Target, a SnoaL-like domain-containing protein: MVDDQVSRNLKGMDDLDFTGWNRADWDGVFAHHHTDDVLVDWKGQPPTRGVREHIDAMKAYVASVGGTPPQITSHPIAFGSGEWTCVIGEFEGGGRMVTVAKWHDGAIAEEYIWA

Starting antibody Fv: VH: QVQLQQSGPRLVRPSQTLSLTCAISGDSITKSISAWSWIRQSPSRGLEWLGRTVVFFLGSNDYAVSVKSRITVNPDTSRNQFTLQLNSVTPEDTALYYCARQDVTKSDAVLPFEYWGQGTLVTVSS VL: QSALTQPASVSGSPGQSITISCTGTSSDGVDYNSVSWYQQHPDKAPKVLLYEVSKRPSGVSSRFSGSKSGNTASLTISGLQAEDQADYHCSSRAGKGHWVFGGGTKLTVL

A model of the two together, with the target as the first chain:
Amino acid sequence: MVDDQVSRNLKGMDDLDFTGWNRADWDGVFAHHHTDDVLVDWKGQPPTRGVREHIDAMKAYVASVGGTPPQITSHPIAFGSGEWTCVIGEFEGGGRMVTVAKWHDGAIAEEYIWA
Amino acid sequence: QVQLQQSGPRLVRPSQTLSLTCAISGDSITKSISAWSWIRQSPSRGLEWLGRTVVFFLGSNDYAVSVKSRITVNPDTSRNQFTLQLNSVTPEDTALYYCARQDVTKSDAVLPFEYWGQGTLVTVSS
Amino acid sequence: QSALTQPASVSGSPGQSITISCTGTSSDGVDYNSVSWYQQHPDKAPKVLLYEVSKRPSGVSSRFSGSKSGNTASLTISGLQAEDQADYHCSSRAGKGHWVFGGGTKLTVL
């Protein structure tokens, strides 16, 4: 039985990836799903602190690959426990990303990314 | 403050692999949202962009069509450096090779190659 | 072959202005809003003079200016000085993640 909090947060992950990221809606949907002071830890690379720094890093990455975000096509594995979610994202053309997120009041406060 | 220091052999035989290294100081290949490129220069072709690597997040590599079947640019994050491998070289690959850094933090701008290594003249000859 | 054509050489006397062109074709995929210019003295790596057509990095003299019209970008050097004698290269993005350089121009100060 899936907790209501987990279910809402997993829907938030879907909206973040399939709308926020895929459509490059940085100041709208993408920002909406993060707390202002979100920690983002790209394992093996320096973390960012704050939603603005996170957005700026993602914009810079997207620019570096030609201006279009690599499209996430599915979340074949998605589950959660308490305030945490764990999602595998599959990219168009192959490749996978694991996102582990800690949520606070419906927004991501800590995000851990293996890509 | 950023400095790029090149190393590698200056003579390579035809059909062998040309390998060069670019060591980075004053910046970090993992912390910087930059593209790390190889560019060569010859009297007949001038400056020629060969390829680049971006390490941040998902990463990416882009290679010039003219060398795409023979080239690899690899980051070495533990040593803060990146390498060029160019396979199956011929005398036409004789050139002065540069590594260079390009800042990509401004999303809608195409920024210049701001920092260059000192250059390595590689001769491909029997 | 270079997608961007520059004159092989130009010359001028001290105090004069000179212009170096960088011309492509309408179908070349080059982003003419992204043109950069580099100065290269003998035995040295290129140094950025201009980017995004006309922007100067900190420390670059205002004697260097840039413009574009259609498929042609131009570098203008005013008040020509002896130390301006060098090779000059234009460059721009050509497609996603790809870059091209012009053939280069040797400037001689007479």

The site centred on a target helix bearing A57, M58, A60, Y61, S64 and V65. Nearby lay the hydrophobic W21, W42, P70, F91 and M97, and a loop carrying Q45 and P46. The antibody met this surface mainly through CDR-H2, with CDR-H1, CDR-H3 and CDR-L3 at the margins.

All structures and binding effects described here were predicted by computation, not measured in experiments. Antibody residues are marked VH or VL and numbered sequentially along each chain; unmarked residues belong to the target. Each variant was made from, and compared with, the incumbent, the best design up to that point.

## Variant 1: VH F56I and F57T

Neighbouring CDR-H2 rings were exchanged for smaller, branched side chains. VH F56 had rested against W42, A57, M58 and Y61. VH F57 had touched W21, W42, M58, Y61 and M97, with its backbone hydrogen-bonded to Q45. Computed binding went down sharply. No reliable pose emerged, but isoleucine and threonine plausibly left too much of this hydrophobic surface uncovered.

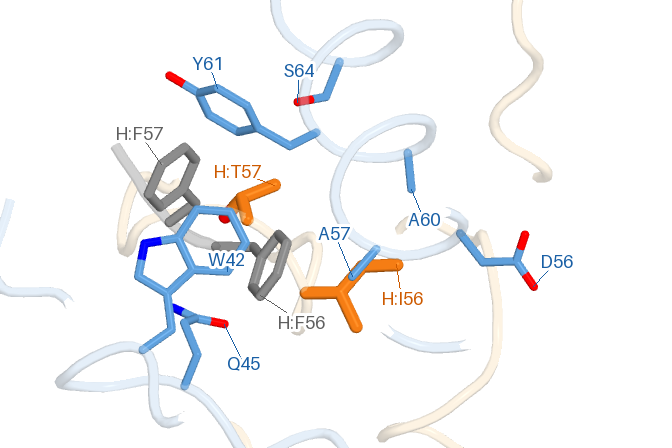
VH F56I and F57T near W42, Q45 and Y61, with old side chains in gray, new ones in orange and target residues in blue. These views use one predicted model apiece and draw its polar contacts as dashes; the text counts only contacts that most of the models share.

## Variant 2: VH S107M

In CDR-H3, VH S107, which only grazed A63, became methionine. The variant was a far poorer predicted binder and could not be placed with confidence. So light a contact did not explain the loss, although room for a longer side chain may have been lacking.

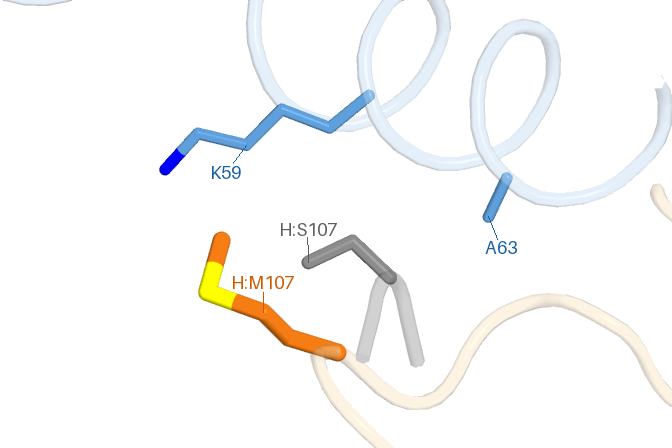
VH S107M beside K59 and A63, overlaid on the incumbent's pose.

## Variant 3: VH I33G and F57G

Glycine replaced both VH I33, which lay against A57 and A60, and VH F57 in the hydrophobic patch. The pair was predicted to diminish binding greatly. The bound arrangement was uncertain; lost packing and added loop flexibility were both possible causes.

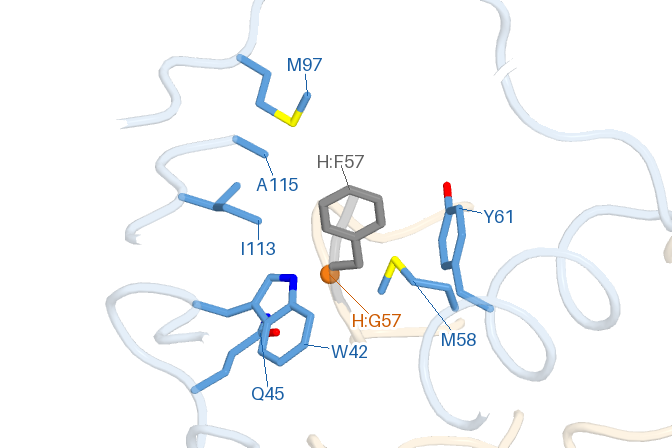
VH F57G among W42, M58, Y61 and M97, overlaid on the incumbent's pose.

## Variant 4: VH K106F

VH K106, a CDR-H3 residue with no persistent target contact, became phenylalanine. Computed binding fell steeply, and no dependable pose was found. The contacts offered no explanation for the cost of exchanging this charge for a ring.

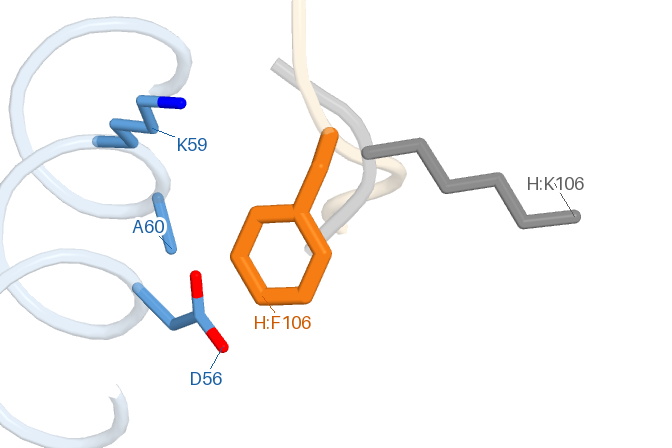
VH K106F with D56, K59 and A60.

## Variant 5: VH R52K and V104S

Both mutated residues faced S64: VH R52 had hydrogen-bonded to its backbone, and VH V104 had packed against it. The variant was a better predicted binder and became the incumbent.

The new side chains made only glancing contact, VH K52 with S64 and V65, and VH S104 with A60 and S64. However, VH I33 and VH V54 both gained packing against Y61. The benefit may therefore have come from a resettling of the loops on the helix, though neither mutation could be credited alone.

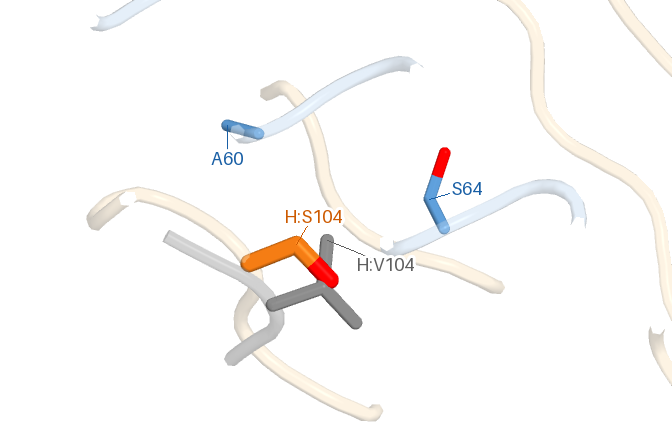
VH V104S beside A60 and S64.

## Variant 6: VH F56V, F57L, G59W and S107N

The rings facing W42, M58 and Y61 became aliphatic. Tryptophan replaced VH G59, whose backbone hydrogen-bonded to Y61, and asparagine replaced VH S107, which now lay against K59. Together these mutations were predicted to diminish binding severely. Without a trustworthy pose, reduced hydrophobic packing could not be distinguished from crowding at the other positions.

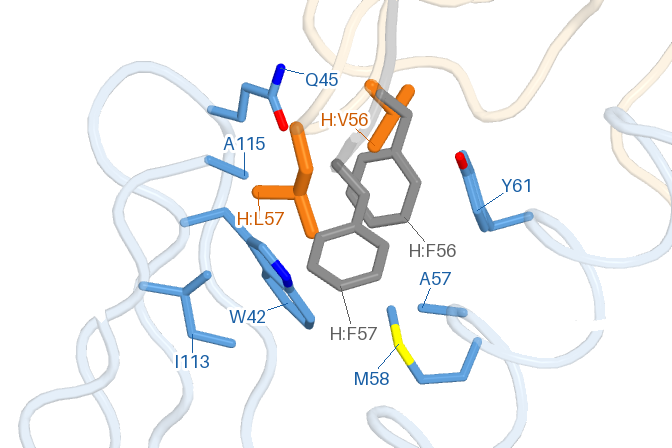
VH F56V and F57L near W42, M58 and Y61, overlaid on the incumbent's pose.

## Variant 7: VH F56Y

A hydroxyl was added to the VH F56 ring, which had contacted W42, A57, M58 and Y61. Computed binding was essentially unchanged, and the incumbent stayed. Tyrosine kept A57 and Y61 but exchanged W42 and M58 for Q45, suggesting that this position could accept some polarity and a different set of partners.

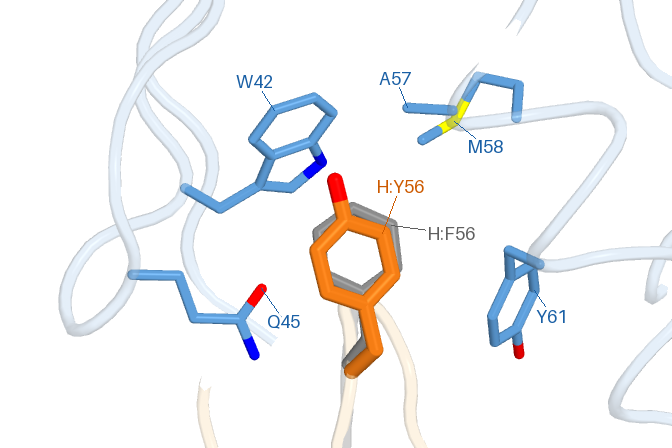
VH F56Y with W42, Q45, A57, M58 and Y61.

## Variant 8: VH I33L, G59A and S107D with VL R93S

VH I33 had packed against A57, A60 and Y61, and VH G59 had bonded to Y61. VH S107 had leaned on K59, while VL R93 had brushed G66. The variant was a poorer predicted binder.

VH L33 retained only A57, and the other new residues made no lasting contact, so VH D107 formed no steady salt bridge with K59. VH L58 traded its packing against Y61 for a backbone hydrogen bond. New contacts from VH F56 to Q45 and VH V110 to A63 apparently did not offset the looser fit around Y61.

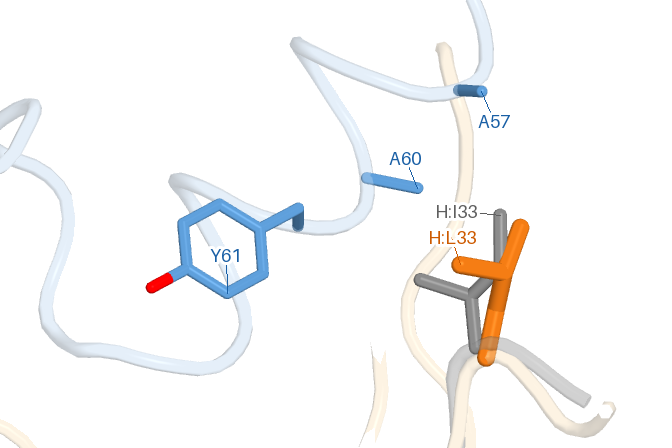
VH I33L beside A57, A60 and Y61.

## Variant 9: VH F57T and S107Y

Threonine replaced VH F57, whose hydrophobic partners now included I113, and tyrosine replaced VH S107 beside K59. Computed binding went far down, leaving no well-defined pose. Either mutation could have been responsible, since one removed a broadly engaged ring and the other added bulk where methionine had fared badly.

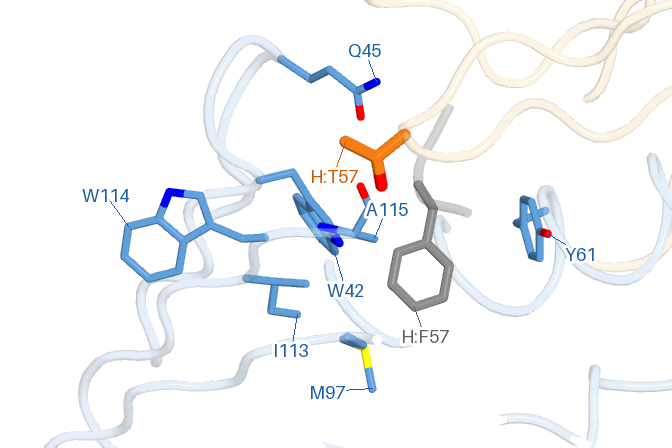
VH F57T near W42, Y61, M97 and I113, overlaid on the incumbent's pose.

## Variant 10: VH A35I

In CDR-H1, VH A35, which had no stable contact with the target, became isoleucine. This single mutation was predicted to boost binding and was carried forward with VH K52 and VH S104. The isoleucine packed against S64, probably filling a gap that alanine was too short to span.

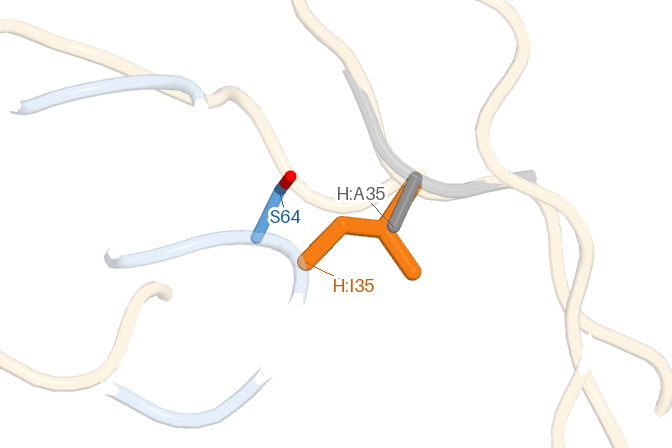
VH A35I beside S64.

## Variant 11: VH I35Y and S60W

Large aromatics replaced VH I35, which rested on S64, and VH S60, which skimmed V65. The result was a much poorer predicted binder. Its placement was uncertain, but one or both rings may have overfilled the space beside the end of the helix.

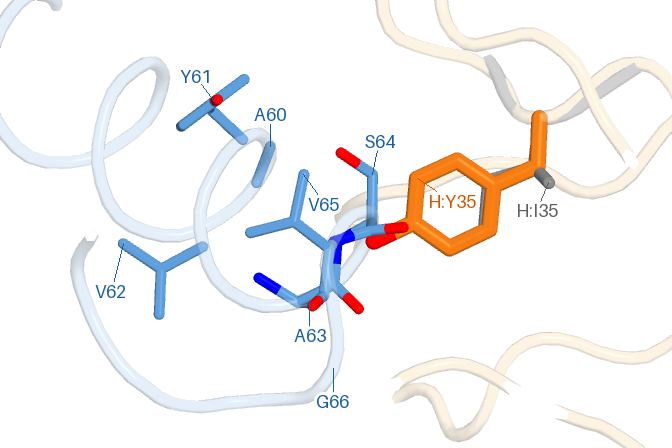
VH I35Y along the stretch from A60 to G66, overlaid on the incumbent's pose.

## Variant 12: VH K52R, D108G and E114Y with VL G97T

In the incumbent, VH K52 hydrogen-bonded to the S64 backbone. VH D108 lightly touched K59 and A63, VL G97 grazed V65 and G66, and VH E114 had no regular partner. The mutations left computed binding about level and were not adopted.

Arginine preserved the hydrogen bond, and the other new residues remained peripheral. Packing was gained between VH V54 and V65, VH F57 and F91, and VL K96 and G66. Meanwhile VH K31 released P46, and VH I33 and VH F56 released A57. Gains and losses seemingly cancelled.

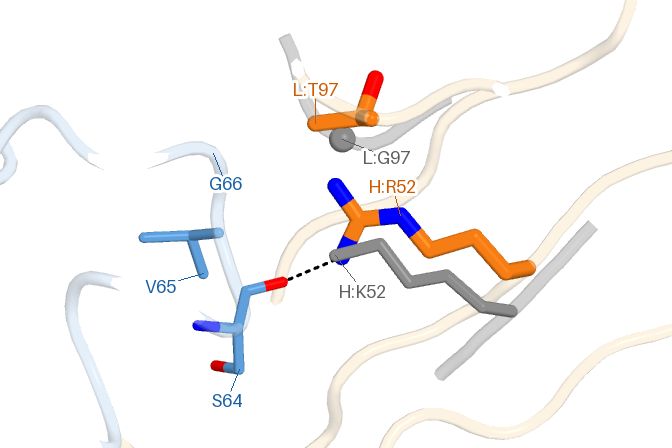
VH K52R and VL G97T with S64, V65 and G66.

## Variant 13: VH K52R, F56M, S104V and D108G

VH F56 had been lying against W42, Q45, A57, M58 and Y61. VH S104 had packed against A60 and S64 and bonded to the A60 backbone. VH K52 had bonded to S64, and VH D108 had brushed K59 and A63. Computed binding went up, and the variant became the incumbent.

VH M56 packed only against Q45. VH V104 kept the packing without the hydrogen bond, while VH R52 and VH G108 made faint contacts. Their neighbours rearranged: VH F57 gained A57 but left W21, M97 and I113, VH L58 took up W21, and VH V54 reached V65. Flexible methionine may have let CDR-H2 settle differently. VH K52R and D108G had also appeared in the neutral variant 12, which pointed toward VH F56M or S104V without isolating either.

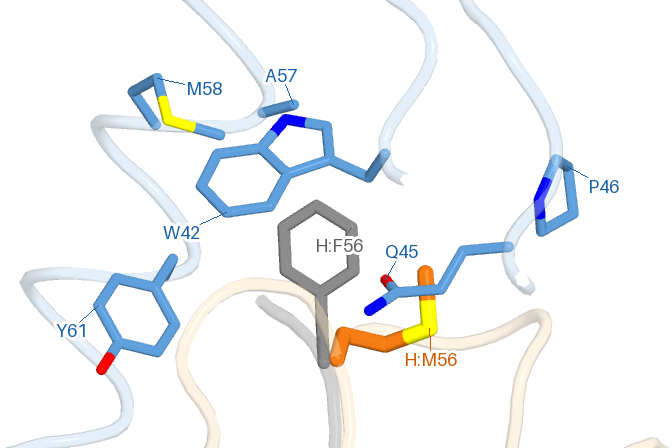
VH F56M with W42, Q45, P46, A57, M58 and Y61.

## Variant 14: VH G59D

Aspartate replaced VH G59, whose backbone still hydrogen-bonded to Y61. The mutation was predicted to diminish binding greatly.

VH D59 made no steady contact, VH F57 lost its backbone bond to Q45, and VH L58 parted from W21. New hydrogen bonds from VH R52 to V65 and VH L58 to Y61 did not compensate. Alanine and tryptophan here had also appeared in losing variants, so the loop probably depended on glycine's small size or backbone freedom.

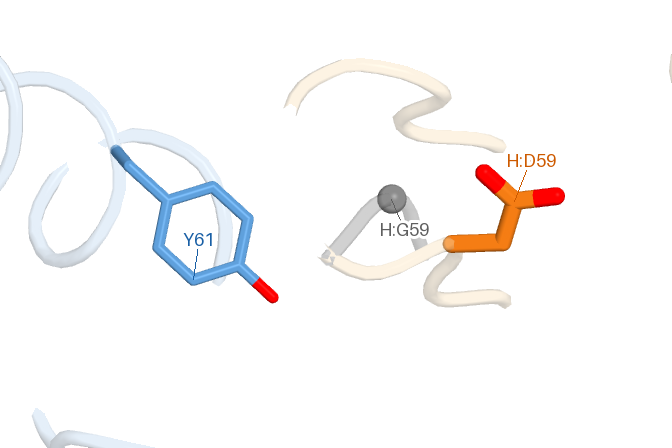
VH G59D beside Y61.

## The resulting design

The best design overall was variant 13: VH: QVQLQQSGPRLVRPSQTLSLTCAISGDSITKSISIWSWIRQSPSRGLEWLGRTVVMFLGSNDYAVSVKSRITVNPDTSRNQFTLQLNSVTPEDTALYYCARQDVTKSGAVLPFEYWGQGTLVTVSS VL: QSALTQPASVSGSPGQSITISCTGTSSDGVDYNSVSWYQQHPDKAPKVLLYEVSKRPSGVSSRFSGSKSGNTASLTISGLQAEDQADYHCSSRAGKGHWVFGGGTKLTVL

It was a far better predicted binder than the start, with a confidently modelled interface. Because VH R52 and VH V104 had been restored, it differed only by VH A35I, F56M and D108G.

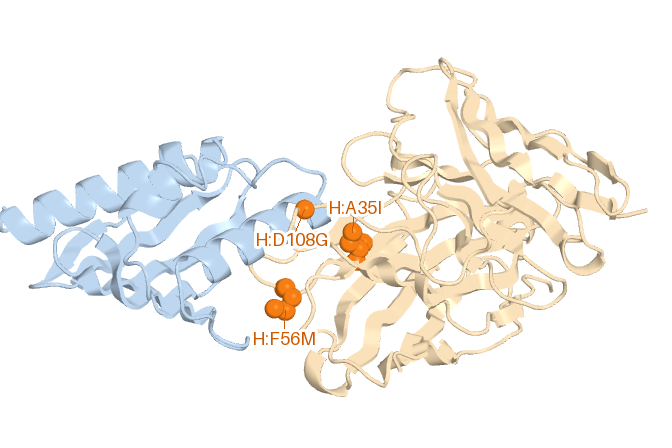
The whole final complex, with the target in pale blue, the antibody in pale orange and side chains differing from the start as orange spheres.

The predictions favored a hydrophobic CDR-H2 tip, with VH F57 and VH L58 covering the patch around W42 and Y61, and backbone hydrogen bonds from VH F57 to Q45 and VH G59 to Y61. VH position 56 was more permissive, accepting phenylalanine, tyrosine or methionine. Along the helix, the best design used medium-sized aliphatic side chains: VH I33 against A57 and A60, and VH I35, V54 and V104 around S64.

The predictions argued against a side chain at VH position 59, bulk at VH position 107 and phenylalanine at VH position 106. They also disfavored replacing VH F57 or placing large rings at VH positions 35 and 60, although those changes were seen only in combinations.